Nanobody variants against an MmcQ/YjbR family protein

The target is an MmcQ/YjbR family DNA-binding protein from Pseudomonadota: MITRSEIFDYAEKKFDAKPDYPFEKFPHYAVLRHSDDDRWFGLVMDVAKDKLGLDGEGTVEVIDIKCHPQKVDDLKSKPGFRPAYHMNKEHWLTVVLDGSVSKDELFALLDESYELTK

The binder is a nanobody (VHH), which starts as: EVQLVESGGRLVRTGGSLRLSCAASGSVSDINLMGWFRQAPGKEREVVALIFIADGDTWHADFVKGRFTISRDNAKNTVYLQMNSLKPEDTAVYYCAAFELDRFKKYWGQGTQVTVSS

Here is the predicted structure of the unmutated complex.
Amino acid sequence: MITRSEIFDYAEKKFDAKPDYPFEKFPHYAVLRHSDDDRWFGLVMDVAKDKLGLDGEGTVEVIDIKCHPQKVDDLKSKPGFRPAYHMNKEHWLTVVLDGSVSKDELFALLDESYELTK
Amino acid sequence: EVQLVESGGRLVRTGGSLRLSCAASGSVSDINLMGWFRQAPGKEREVVALIFIADGDTWHADFVKGRFTISRDNAKNTVYLQMNSLKPEDTAVYYCAAFELDRFKKYWGQGTQVTVSS
């Protein structure tokens, strides 16, 4: 199961991006942003499972990434994916960090999000 | 550029009700979050309620919970604040705010005065 720490390590090594926490009312929401213009390419959150239509109590870690609309439509109902939580549902996709999505697939999606937000 | 226009502020008696409106115009498609803030004379501006535009999830400050309700009409690009059981301490200028979270952009309305008399 990939963790937020592993995502942050990858983003730092690949993109020189460190997480920051701009939400006073949601202190666990972490943002990955471009170093030169502050645009977001990832939003990491802890989300109640029922908000994502998932069975069980408590919360799960997710990351929102920007994605081409066709790819959003292709993935959003597959295991480990959901329509974007909080962000625009046409251009963003929620990845659930529960082991359903491999590390390699997630990093590929994060790379694409970085490129789309340049 | 986003423009926010508040309306509905007026003098009401203690225990009364009031509905504030905030109409957004301009480049509104990138707005992720809207909300209401208030500022009494000599005090700092404080958040009253927030709503995520994409999913309709809301947050309300504890001091208004059960009395105030934020809502939205996305077809009109408008958010509302229904204010019930008003108290003199609710007297303030109420400001609408909108946020492009992924671009760190904040927009403010001009404010609407709410005065609650005993």

Numbering runs sequentially along each chain, without an antibody scheme. All structures and effects on binding here are a prediction model's estimates, plausible but never measured.

The site on the target combines loop residues, including F23, K25, F26 and Y85 through K89, with strand residues R33, D38, R39, W40, K66 and W92 and helix residues K51 and T117. It offers aromatic surfaces and several positive charges. The nanobody's CDR2 loop sits around target H86, and its CDR3 loop lies against target W40. Each variant is built on the running best, initially the starting design.

What happens when D55R reverses a charge in CDR2?

Result: The variant underperforms badly in silico. Binder D55 rests against target H86 and hydrogen bonds to its side chain and backbone. With arginine, the model cannot place the nanobody reliably. A long, positive side chain probably cannot stand in for a short hydrogen bond acceptor.

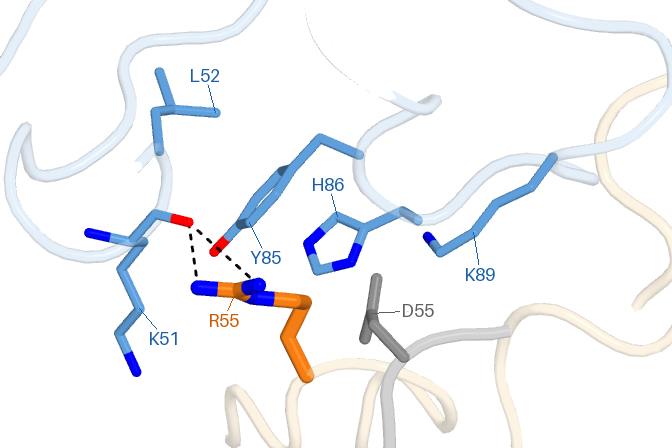
D55R is shown near target K51, Y85 and H86, with the old side chain gray, the new one orange and target residues blue. Here and below, any dashes link polar atoms that lie close in one sampled model; the discussion ignores those that don't recur across predictions.

How does F52E + F104H fare, putting polar residues in CDR2 and CDR3?

Result: Binding is predicted to weaken sharply. Binder F52 lies against target F26 and H86, and binder F104 against target R33. The variant has no dependable pose. Lost nonpolar contact is a plausible cause, though the two mutations cannot be judged separately.

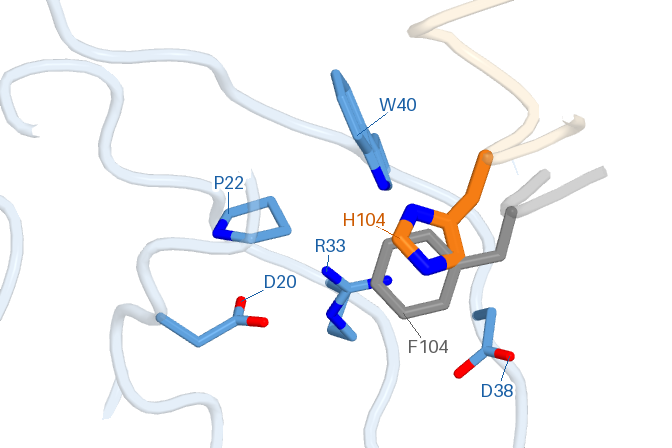
F104H is shown with target R33, D38 and W40.

Does swapping positive for negative in CDR3, with R103D, matter?

Result: Predicted binding is about the same, and the mutation is not kept. Binder R103 sits near the like charge of target R39. Aspartate removes that pairing but finds no lasting partner, while binder F52 gains contact with target Y29. The repulsion apparently costs little.

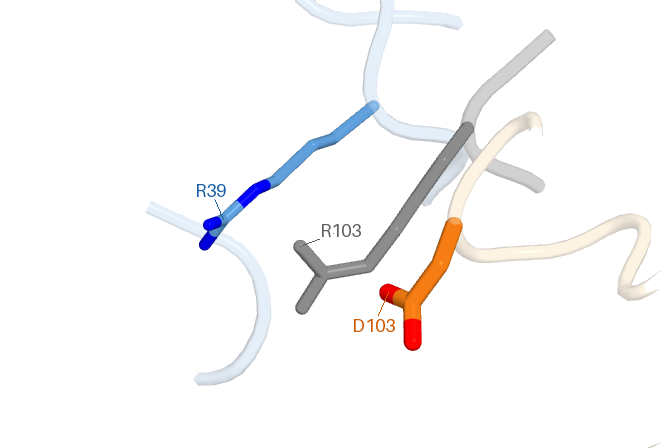
R103D is shown beside target R39.

What about F52N + W59Y, which changes two aromatic residues in CDR2?

Result: By the model, this variant is far less likely to bind. Binder F52 had covered target F26 and H86, and binder W59 had leaned on target K25. Now no convincing arrangement emerges. Asparagine may be too small and polar to replace the ring, but either mutation could contribute.

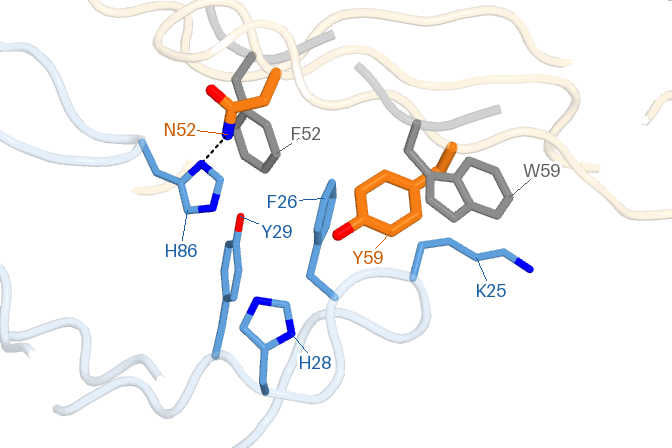
F52N + W59Y is shown with target K25, F26 and H86.

And if the second mutation is in CDR3, as in F52N + D102S?

Result: It underperforms the running best by a wide margin in silico. Besides removing the ring at binder position 52, it changes binder D102, which touches target W40 and M87 and shares a backbone hydrogen bond with that tryptophan. The new pose is too uncertain to read. F52N recurs as a suspect, without being tested alone.

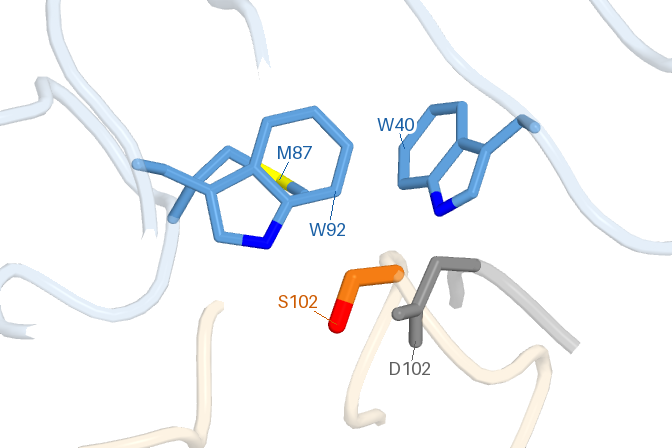
D102S is shown with target W40, M87 and W92.

What do two conservative CDR2 mutations, D57E + W59Y, do?

Result: The variant is level with the running best in silico and is set aside. Binder E57 keeps the salt bridge to target K51 and trades a hydrogen bond with target Y85 for packing. Binder Y59 stays on target K25, adds a hydrogen bond to it and reaches target F26. These changes may be minor or may cancel.

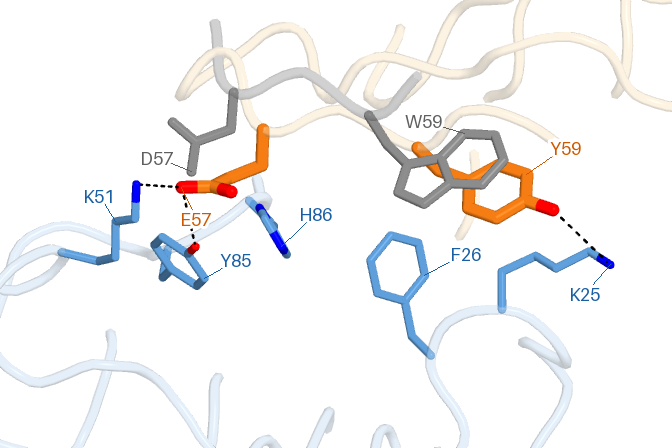
D57E + W59Y is shown with target K25, F26, K51, Y85 and H86.

Suppose R103T puts a small, neutral residue in CDR3. What follows?

Result: Predicted binding is essentially unchanged, so arginine stays. Threonine removes the positive charge near target R39 and only grazes that residue. As with aspartate, relieving the repulsion seems to count for little.

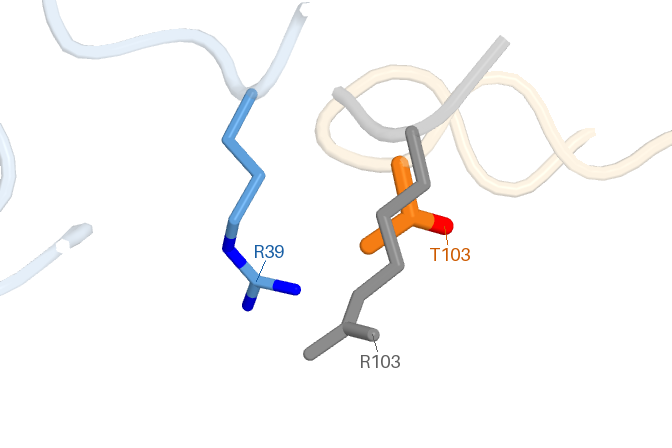
R103T is shown beside target R39.

What is the effect of D102E, which lengthens a CDR3 acid by one carbon?

Result: It is predicted to strengthen binding and becomes the running best. Aspartate lay against target W40 and M87 without a charged partner. Glutamate keeps the backbone hydrogen bond to target W40, forms salt bridges with target R39 and K66, and meets target W92. Binder L101 now touches target M87. The extra length probably brings the acid within reach of the positive groups.

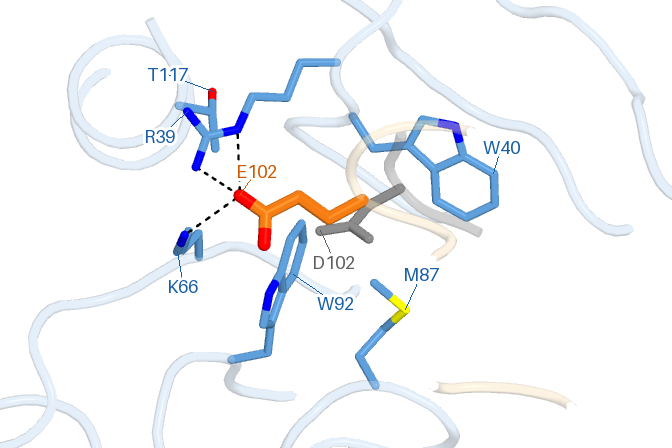
D102E is shown with target R39, W40, K66 and W92.

How does CDR2 respond to F52Y + D55L?

Result: The model makes this variant much less likely to bind. Leucine cannot make the side-chain hydrogen bonds that binder D55 offers target H86, and tyrosine adds a hydroxyl to the ring beside target F26 and H86. Either could matter, and there is no trustworthy pose to inspect.

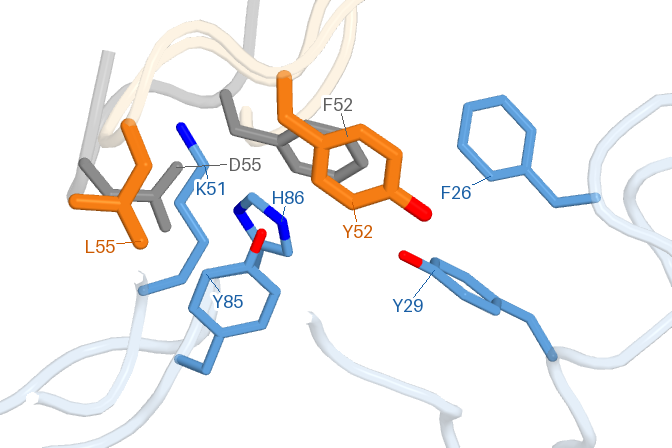
F52Y + D55L is shown with target F26, Y85 and H86.

What if E100D + E102D shortens two CDR3 acids?

Result: The variant underperforms in silico. Binder position 100 has no persistent target contact with either residue. Binder D102 retains the backbone bond to target W40 but loses the salt bridges to target R39 and K66 and the contact with target W92. This fits the argument about reach, although E100D may also contribute.

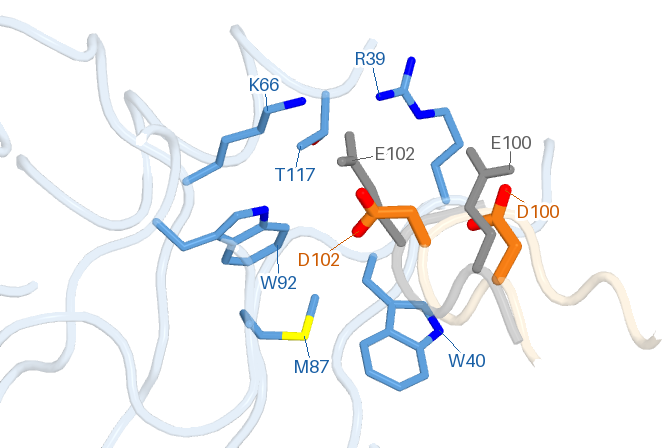
E100D + E102D is shown with target R39, W40, K66 and W92.

What comes of exchanging a CDR3 ring for an acid, with F104D?

Result: The variant greatly outperforms the running best in silico and replaces it. With E102 in place, binder F104 only brushed target R33, D38 and W40. Aspartate forms a salt bridge with target R33, and binder E102 gains a hydrogen bond to target W92. A complementary charge appears to suit this spot better than a loosely held ring.

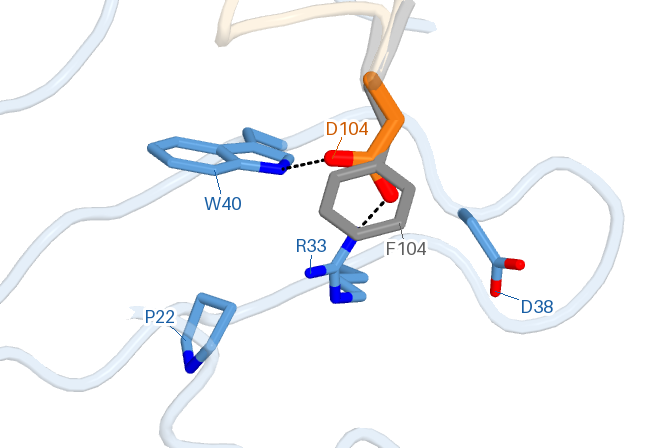
F104D is shown with target R33, D38 and W40.

How does L101Y, placing a phenol ring in CDR3, compare?

Result: It is predicted to weaken binding greatly. Like leucine, tyrosine contacts target F23, W40 and M87 and keeps a backbone hydrogen bond to that tryptophan. Binder A54 gains contact with target H86, while binder E102 loses its hydrogen bond to target W92. These shifts hardly explain so large a drop. Perhaps the hydroxyl is poorly accommodated among nonpolar neighbors.

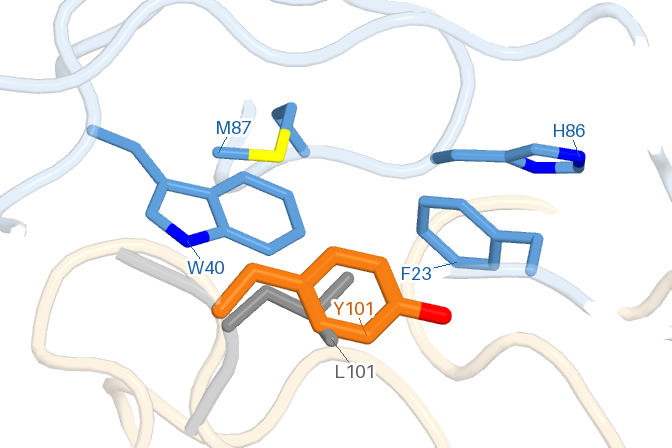
L101Y is shown with target F23, W40 and M87.

What about a phenylalanine in each of CDR2 and CDR3, with D57F + L101F?

Result: This variant is more likely to bind, by the model, and both mutations are carried forward. Binder position 57 gives up its salt bridge to target K51 and hydrogen bond to target Y85, laying a ring against target F26, K51 and H86. Binder F101 keeps leucine's contacts, and binder E102 loses its hydrogen bond to target W92. Better nonpolar packing may outweigh the polar losses, but neither mutation can take the credit alone.

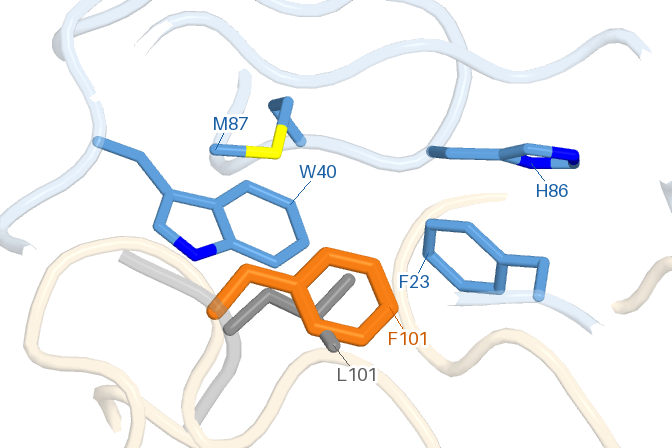
L101F is shown with target F23, W40 and M87.

What does F101I do by introducing a branched aliphatic side chain there?

Result: It falls far short of the running best in silico. Isoleucine still meets target F23, W40 and M87, but binder D55, F57 and E102 lose packing against target Y85, K51 and R39, respectively. Branching next to the backbone may change how the whole nanobody sits, so hydrophobicity alone seems insufficient.

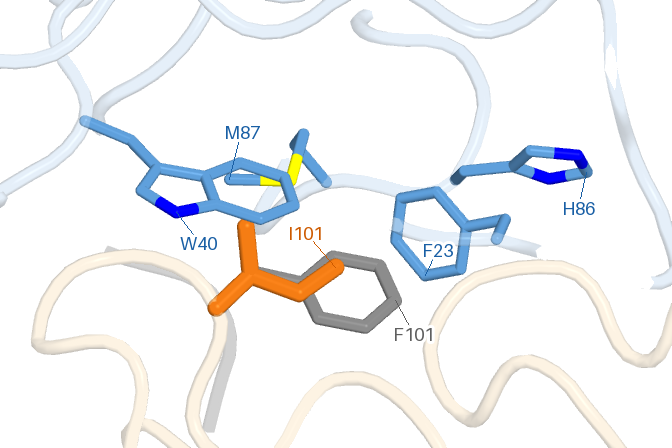
F101I is shown with target F23, W40 and M87.

Where does F52I + R103S land, with smaller residues in CDR2 and CDR3?

Result: Predicted binding is much weaker. The ring against target F26 and H86 is gone, as is the charge near target R39, and the model settles on no reliable complex. The earlier tolerance at binder position 103 points toward F52I, though only by inference.

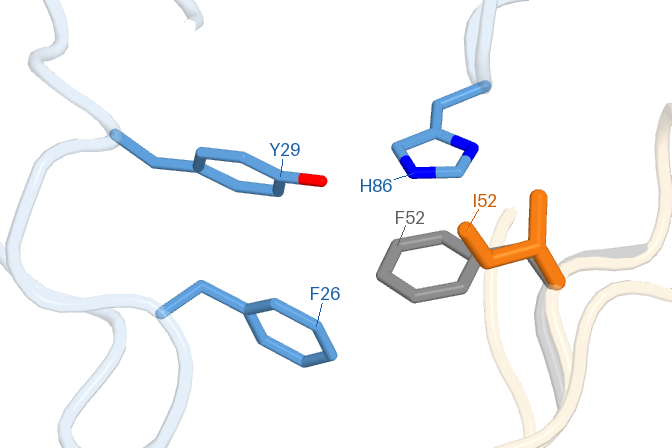
F52I is shown laid onto the earlier design's pose, with target F26, Y29 and H86.

What happens with the single CDR2 mutation F52P?

Result: By the model, binding becomes far less likely. No well-defined pose remains. Proline cannot supply an aromatic face for target F26 and H86, and it also restricts the backbone, so lost packing and altered loop shape are both possible causes.

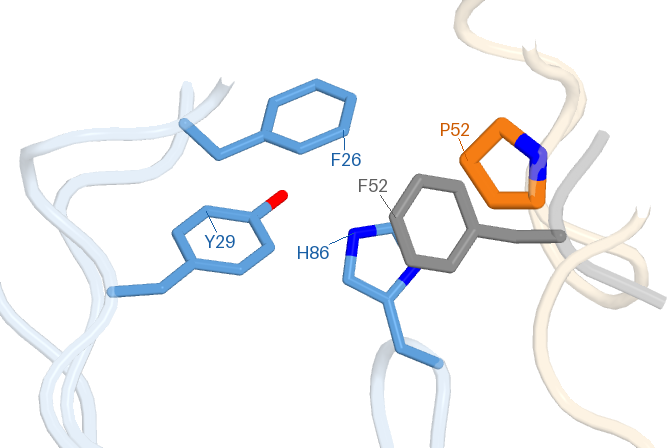
F52P is shown with target F26, Y29 and H86.

How do a larger ring and a reversed charge in CDR3, F101W + R103D, perform together?

Result: They underperform heavily in silico. Binder W101 keeps phenylalanine's contacts and adds target L43 and H86, while binder D103 turns the repulsion with target R39 into a salt bridge. Yet binder D55, F57 and E102 lose the same packing as with F101I. The bulky ring may displace its neighbors, though its effect is not isolated. New local contacts need not improve a whole interface.

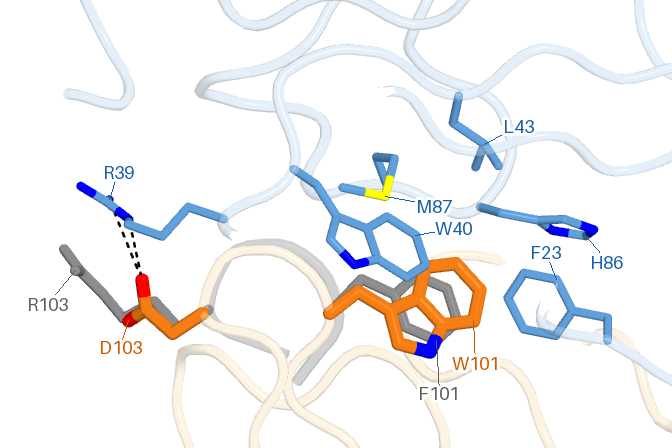
F101W + R103D is shown with target F23, R39, W40, L43, H86 and M87.

What if CDR1 changes along with CDR3, in N32P + R103S?

Result: The pair is predicted to weaken binding substantially. Binder N32 skimmed target H86, M87 and N88, whereas proline rests on target M87. Binder S103 scarcely reaches target R39. Again, binder D55, F57 and E102 lose packing. Proline may reshape CDR1 and shift the fit, but the serine's share is unknown.

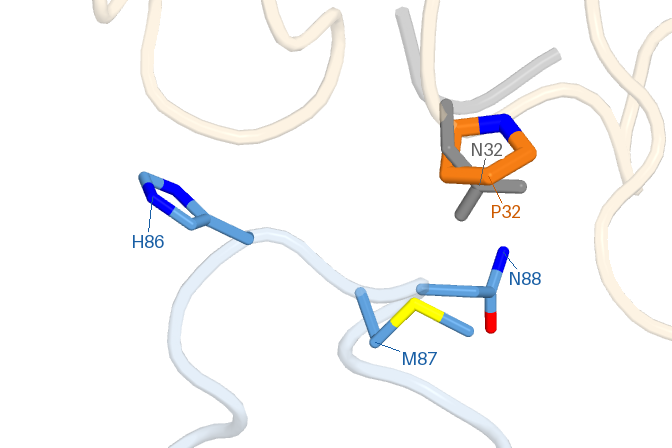
N32P is shown with target H86, M87 and N88.

What does F52Y + W59Y do, given that both CDR2 positions stay aromatic?

Result: It underperforms by a large margin in silico. Binder Y52 keeps target H86 and binder Y59 keeps target K25, but both lose target F26. Binder D55 also slips off target Y85. Uncovering target F26 is a plausible cause, which suggests that the particular rings matter.

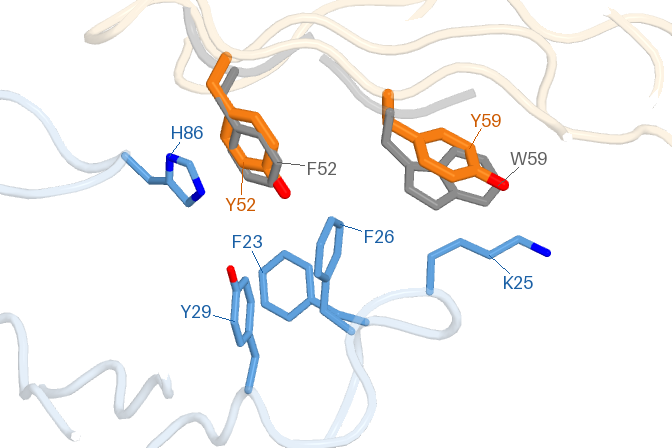
F52Y + W59Y is shown with target K25, F26 and H86.

The best design overall carries D57F + L101F + D102E + F104D. It far outperforms the start in silico, and its interface is predicted with confidence. Its sequence is: EVQLVESGGRLVRTGGSLRLSCAASGSVSDINLMGWFRQAPGKEREVVALIFIADGFTWHADFVKGRFTISRDNAKNTVYLQMNSLKPEDTAVYYCAAFEFERDKKYWGQGTQVTVSS

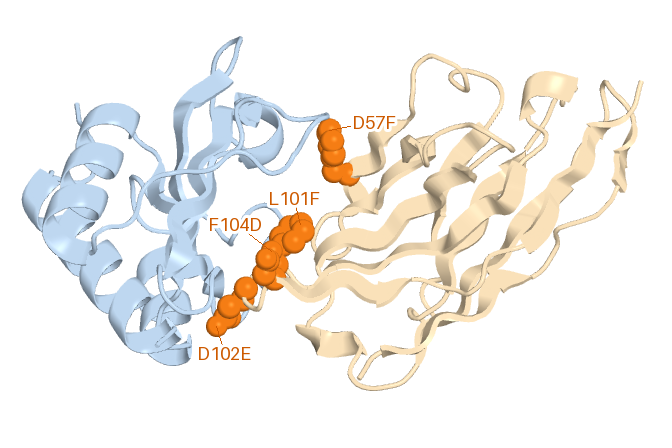
The final complex is shown with the target pale blue, the binder pale orange and the side chains that differ from the start as orange spheres.

What, then, does this target want from a binder? In CDR3, the predictions favor acids that reach its positive residues: glutamate at binder position 102 for target R39 and K66, and aspartate at 104 for target R33. Each is supported by a single mutation. Placement seems to matter more than net charge, since removing or reversing the charge at binder position 103 alone changes little.

At binder position 101, they favor phenylalanine or leucine against target F23, W40 and M87, with the backbone at 101 and 102 hydrogen bonded to target W40. Tyrosine and isoleucine fare poorly there, as does the variant containing tryptophan.

In CDR2, they favor F52, F57 and W59 gathered around target F26, with the short acid D55 hydrogen bonding to target H86. The support for binder F57 comes only together with F101, and tyrosine at 59 is tolerated in one pairing. The predictions argue against replacing binder F52 or D55, since every variant that does so is far less likely to bind by the model, and against gaining a local contact at the expense of packing across the rest of the site.